A nanobody against acylphosphatase, substitution by substitution

The target is an acylphosphatase from a bilaterian animal, a small enzyme that hydrolyses acyl phosphates. The binder, a nanobody, sits on a face of its β-sheet and the neighbouring loops.

Target sequence: MSATKSVSVDFEIFGKVQGVFFRKYTQKRALNLGLGGFVMNTSKGTVVGRIEGEQKKVKDMKQWLEKTGSPKSRIDRAVFSEEKPMTQASASGNKEQKVALSKR

Starting nanobody: QVQLVESGGGLVQAGGSLRLSCAASGSISDVLAMGWYRQAPGKQRELVAAINDGGDTNYADSVKGRFTISRDNAKNTVYLQMNSLKPGDTAVYYCNLFDREGRILKSYWGQGTQVTVSS

On the target, F38, M40 and V48 form a hydrophobic patch beside the charged D10, E12 and R50. The site also takes in the loop carrying S43 and K44, and the C-terminal tail. Numbering is sequential along each chain and follows no antibody scheme, and every substitution is in the binder. Nothing here was measured: all structures and outcomes are predictions. Each mutant is made from, and compared with, the best design so far, called the incumbent.

1. D53Y/R100Y/R103W replaces three charged residues with aromatics. D53 in CDR2 hydrogen-bonds to target S43 and pairs with K44; in CDR3, R100 forms a salt bridge with target E12, and R103 lies near the like-charged target R77. The short version: likely worse binding. Y100 hydrogen-bonds to target E12 and rests on V79, but Y53 and W103 find no lasting partner. Losing two salt bridges and the S43 bonds may explain it.

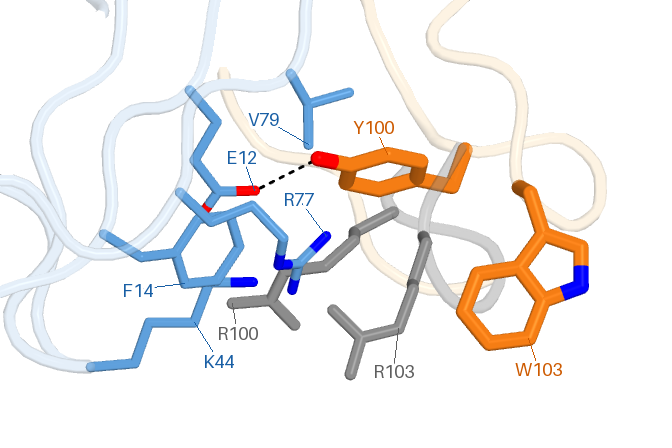
R100Y and R103W near target E12, V79 and R77, with old side chains gray, new ones orange and target residues blue. The close-ups each come from a single predicted structure, whose polar contacts are dashed; the text counts only contacts that most of the models share.

2. L32V/L105M alters two leucines: L32 in CDR1 lies against target K44 and V48, and L105 in CDR3 against target D10 and F11. Carrying this pair, the binder is predicted to interact more weakly than the incumbent. V32 keeps only V48, while M105 adds target E12. Valine may be too short here, though methionine could share the blame.

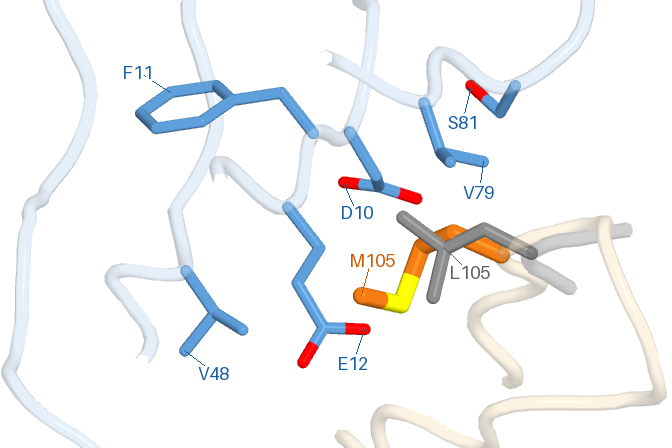
L105M beside target D10, F11 and E12.

3. G54L/I104R changes a CDR2 glycine that grazes target S43 and a CDR3 isoleucine with no stable contact. For this mutant, predicted binding is higher, and it becomes the incumbent. L54 lies against target T42 and S43, while the binder's R104 remains unengaged. The extra surface buried by leucine plausibly outweighs the loss of the salt bridge from binder D53 to target K44, although neither substitution is tested alone.

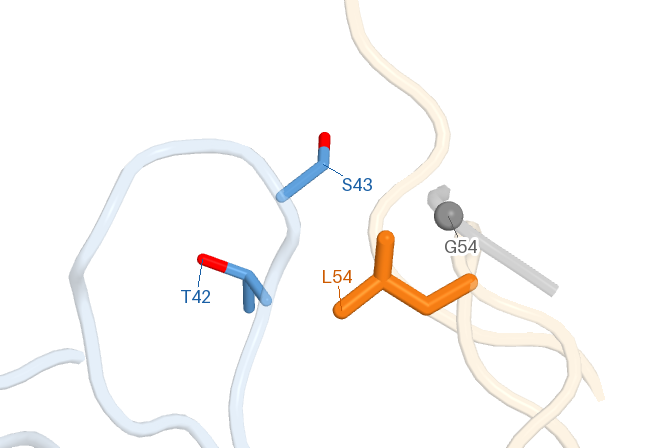
G54L beside target T42 and S43.

4. D53N/T57A/N58Y falls within CDR2. D53 hydrogen-bonds to target S43, T57 shares a backbone bond with target K103, and N58 touches target M40 and A100 to S102, bonding to the tail's backbone. Put simply, the binder is expected to stick less tightly. N53 keeps its hydrogen bonds, but A57 loses the backbone bond and Y58 touches only A100. A bulky ring may fit poorly along the tail.

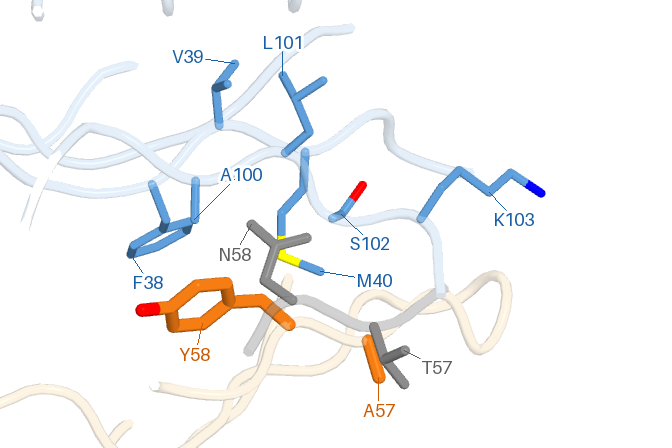
N58Y and T57A with target M40 and A100 to K103.

5. D56N/N58A/L105N alters D56 in CDR2, salt-bridged to target R104; N58, bonded to the tail; and L105, lying across target D10 to E12. In short, binding is likely unchanged, so the incumbent stays. N56 and A58 still touch the tail without their former polar links, and N105 hydrogen-bonds to E12. Either the old contacts matter little, or new ones compensate, such as binder L47 and A50 meeting target F38.

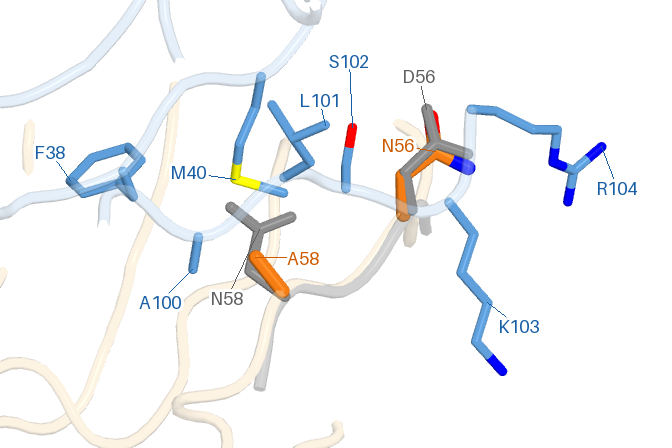
N58A and D56N with target A100 to R104.

6. F98I changes a CDR3 phenylalanine that covers target D10, F38, V48, G49 and R50. Carrying F98I, the binder forms a stronger modelled interaction and becomes the incumbent. I98 retains only D10, F38 and V48, but binder L32 now reaches target E12, and binder D53 meets target T42. A smaller, branched hydrophobe may let the neighbouring loops settle against the sheet.

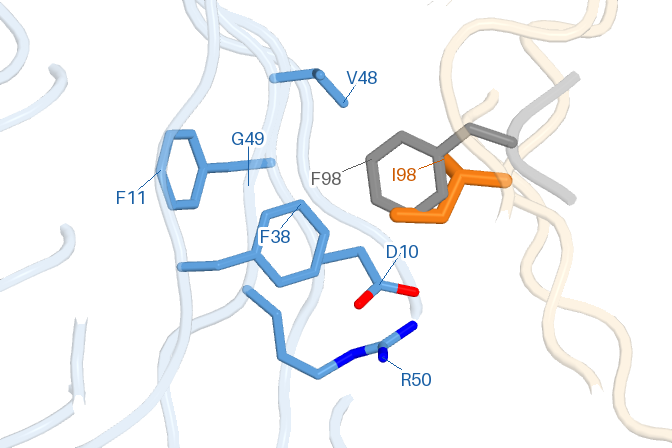
F98I among target D10, F38, V48 and R50.

7. D30N/I98R neutralizes D30 in CDR1, which pairs with target K44, and puts a charge on I98, which touches target D10, F38 and V48. For this pair, predicted binding is far lower. The binder cannot be placed reliably, so there are no new contacts to read. Arginine probably suits neither the hydrophobic patch nor nearby target R50, and removing the D30 charge may add to the cost.

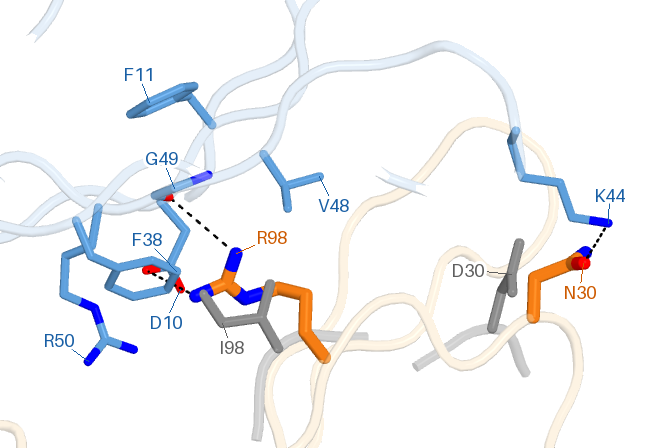
I98R and D30N with target F38, V48, R50 and K44.

8. A33V enlarges a CDR1 alanine that only brushes target V48. Put simply, it is predicted to make the binder stick more tightly, and it is carried forward. V33 nestles against target F38 and V48, while binder L47 and N58 gain contacts with target F38 and M40, respectively. The two extra methyl groups seem to fill a gap over the hydrophobic patch.

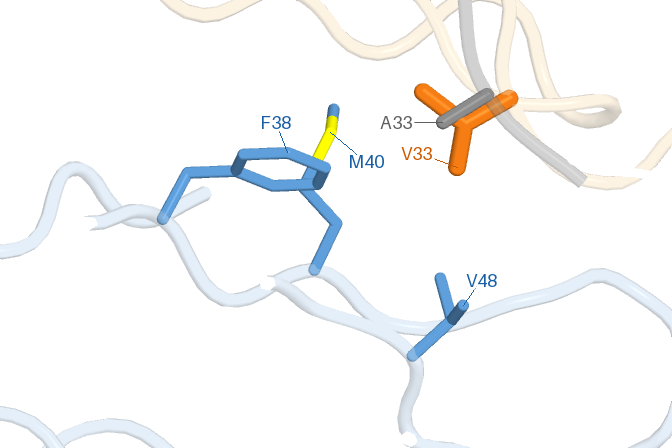
A33V beside target F38, M40 and V48.

9. I51L/R103L changes I51 in CDR2, which scarcely reaches target M40, and R103, which sits near target R77. The short version is that binding likely stays the same, and neither substitution is kept. L51 remains marginal, and L103 skims target R77 and V79. Removing the like charge brings no evident gain, perhaps because water already screens it.

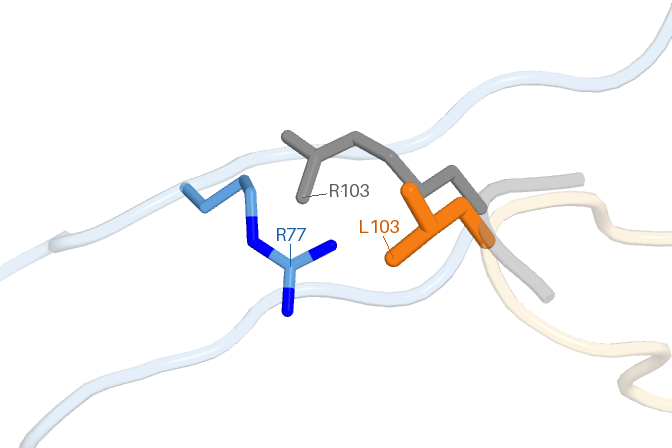
R103L near target R77.

10. R103G removes that same side chain from beside target R77, with no accompanying substitution. Carrying it, the binder matches the incumbent in predicted strength and does not displace it. G103 makes only a glancing contact with target V79. With arginine, leucine and glycine faring alike, this side chain appears to contribute little.

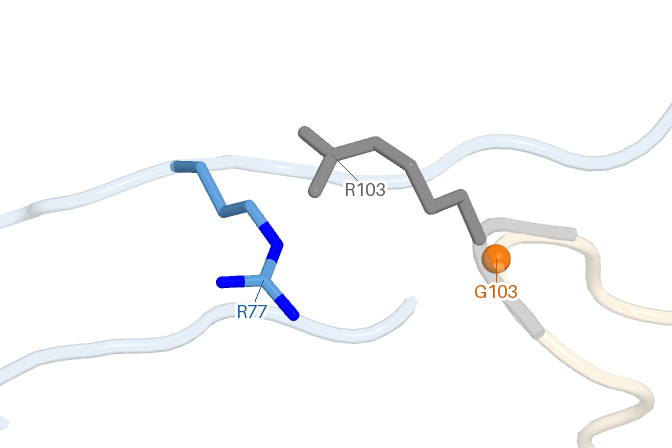
R103G near target R77.

11. I51V/T57I/L105S changes two CDR2 residues that lightly touch target M40, along with the leucine spanning target D10 to E12. For this mutant, computed binding is lower. V51 and I57 stay peripheral, S105 trades packing for a hydrogen bond to E12, and binder V33 loses target V48. Poorer coverage of the sheet is a possible cause, but asparagine was tolerated at 105 in mutant 5, so losing leucine is not a sufficient explanation.

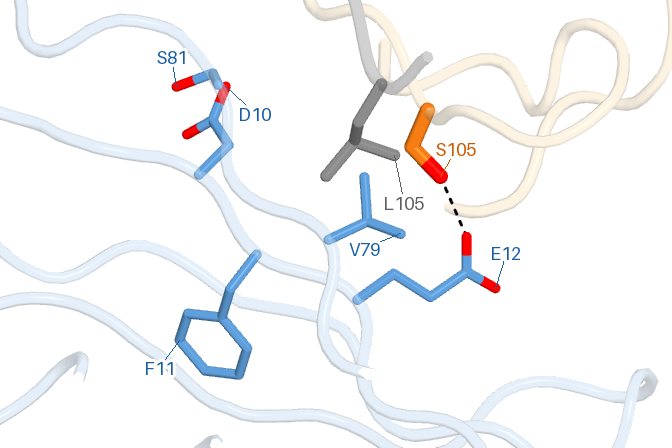
L105S beside target D10, F11 and E12.

12. S107G removes a CDR3 hydroxyl that hydrogen-bonds to target D10 and R50. Put simply, the binder is expected to stick just as before, and serine stays. G107 instead makes a backbone hydrogen bond to target K84. That may compensate, or the serine's bonds may be worth little more than bonds to water.

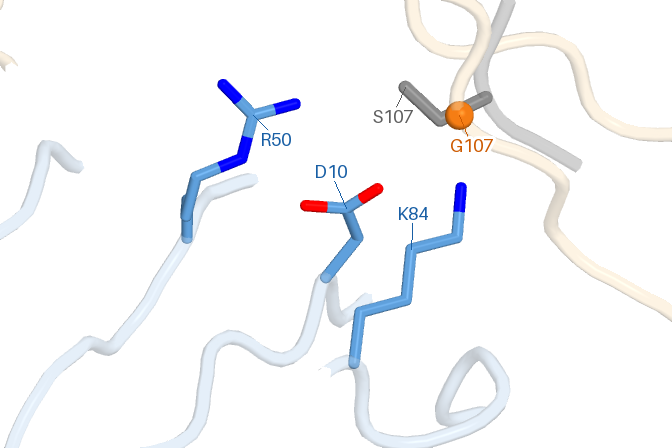
S107G with target D10, R50 and K84.

13. A50Q/T57E/R100S changes A50 and T57 in CDR2, both at the fringe of target M40, and R100, which pairs with target E12 and leans on F14. The short version: likely better binding, and all three are kept. Q50 extends onto target F38 and M40, S100 hydrogen-bonds to target E12 and K44, and E57 remains peripheral. Glutamine's reach and serine's ability to both donate and accept a hydrogen bond may each help; their shares cannot be separated.

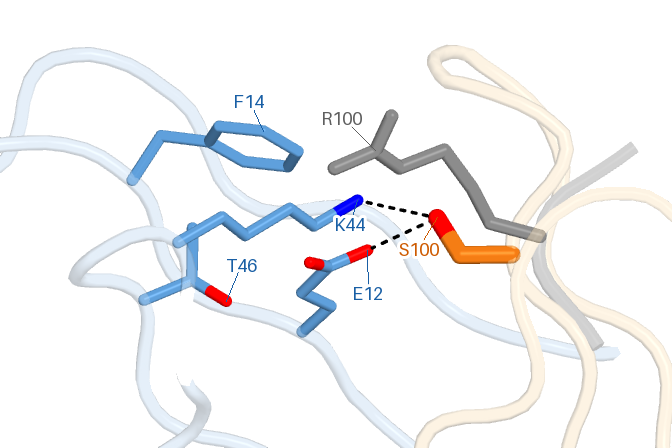
R100S with target E12, F14 and K44.

14. L32F/G102L enlarges L32, which touches target E12, T42 and V48, and G102 in CDR3, whose backbone bonds to target R77. Carrying both, the binder has a far weaker predicted interaction than the incumbent. F32 adds target K44, but L102 loses the R77 bond, and binder V33 and I98 lose target V48 and D10, respectively. The ring may prop its neighbours off the sheet, or leucine may distort the CDR3 loop.

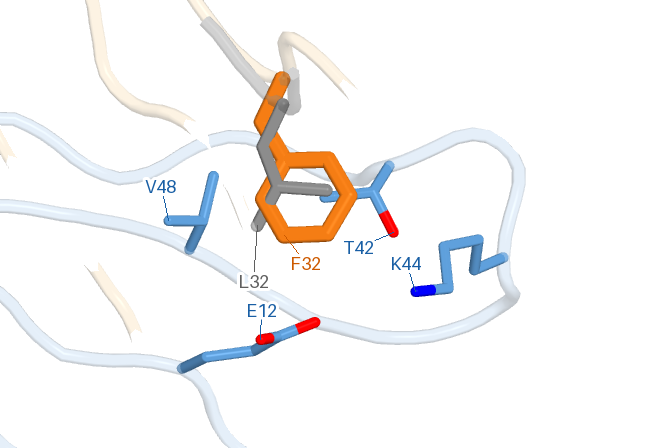
L32F among target E12, T42, K44 and V48.

15. G102S/L105K replaces the glycine bonded to target R77 and the leucine covering target D10 to E12. For this mutant, predicted binding is much lower. No trustworthy arrangement of the complex emerges, so contacts cannot explain the result. The loop may need backbone angles that favor glycine, or lysine may be costly to bury despite the acidic residues nearby.

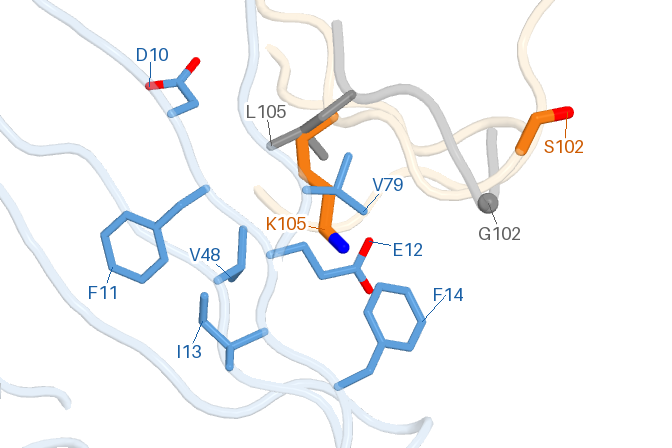
L105K and G102S laid onto the incumbent's pose, with target D10 to F14.

16. N52K/N96H/S107W enlarges three small polar residues. N52 in CDR2 touches target M40 and bonds to the N41 backbone, N96 in CDR3 bonds to target R50, and S107 to target D10 and R50. Put simply, the binder is expected to stick far less tightly. Its position becomes too uncertain to assign contacts. Since glycine was tolerated at 107, crowding or disruption at 52 and 96 seems likelier than the loss of serine's bonds.

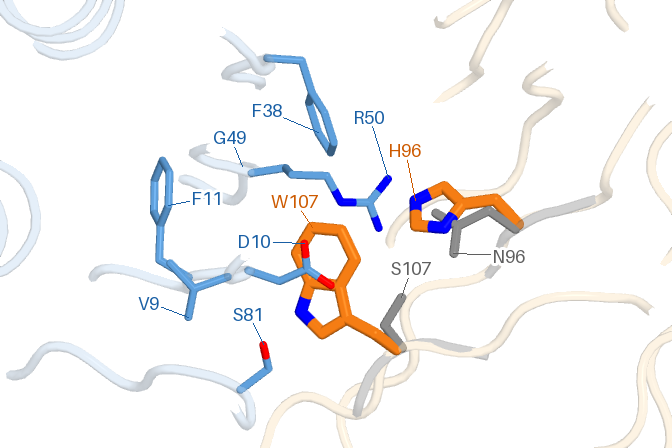
S107W and N96H laid onto the incumbent's pose, with target D10, F38 and R50.

17. D53L/G102I puts hydrophobes in place of D53, which hydrogen-bonds to target S43, and G102, which bonds to target R77. In short, binding is likely much worse. L53 hardly meets S43, I102 has no lasting partner, and binder L54 loses target N41. Leucine cannot reproduce aspartate's hydrogen bonds, and branched isoleucine may strain the loop; either could drive the decline.

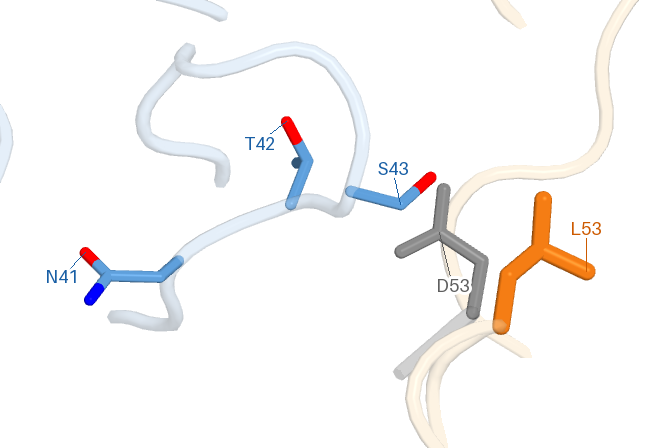
D53L beside target N41, T42 and S43.

The best design overall is mutant 13. It carries A33V/A50Q/G54L/T57E/F98I/R100S/I104R and is predicted to bind far better than the starting nanobody, with a confidently modelled interface.

Final sequence: QVQLVESGGGLVQAGGSLRLSCAASGSISDVLVMGWYRQAPGKQRELVAQINDLGDENYADSVKGRFTISRDNAKNTVYLQMNSLKPGDTAVYYCNLIDSEGRRLKSYWGQGTQVTVSS

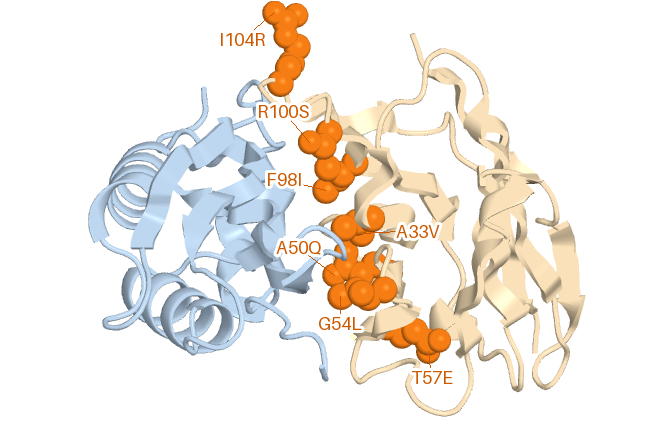
The final complex, with the target pale blue, the binder pale orange and side chains that differ from the start as orange spheres.

The predictions favor a close fit over target F38, M40 and V48. The clearest evidence is for medium-sized, branched hydrophobes at binder positions 33 and 98, since V33 and I98 each help alone. Q50 over the same patch, L54 against target T42 and S43, and a small polar S100 between target E12 and K44 are favored as parts of combinations.

Around this core, the favored binder keeps leucines at 32 and 105, glycine at 102, and compact hydrogen-bonding residues: N52 and D53 for target N41 and S43, and N96 for target R50. Binder positions 103 and 107 can lose their side chains without predicted cost.

The predictions argue against a charge at 98, aromatic bulk at 32, 58 or 107, and replacing D53 or G102. Each warning comes from mutants with several substitutions, so the recurring ones, at 53 and 102, deserve the most weight.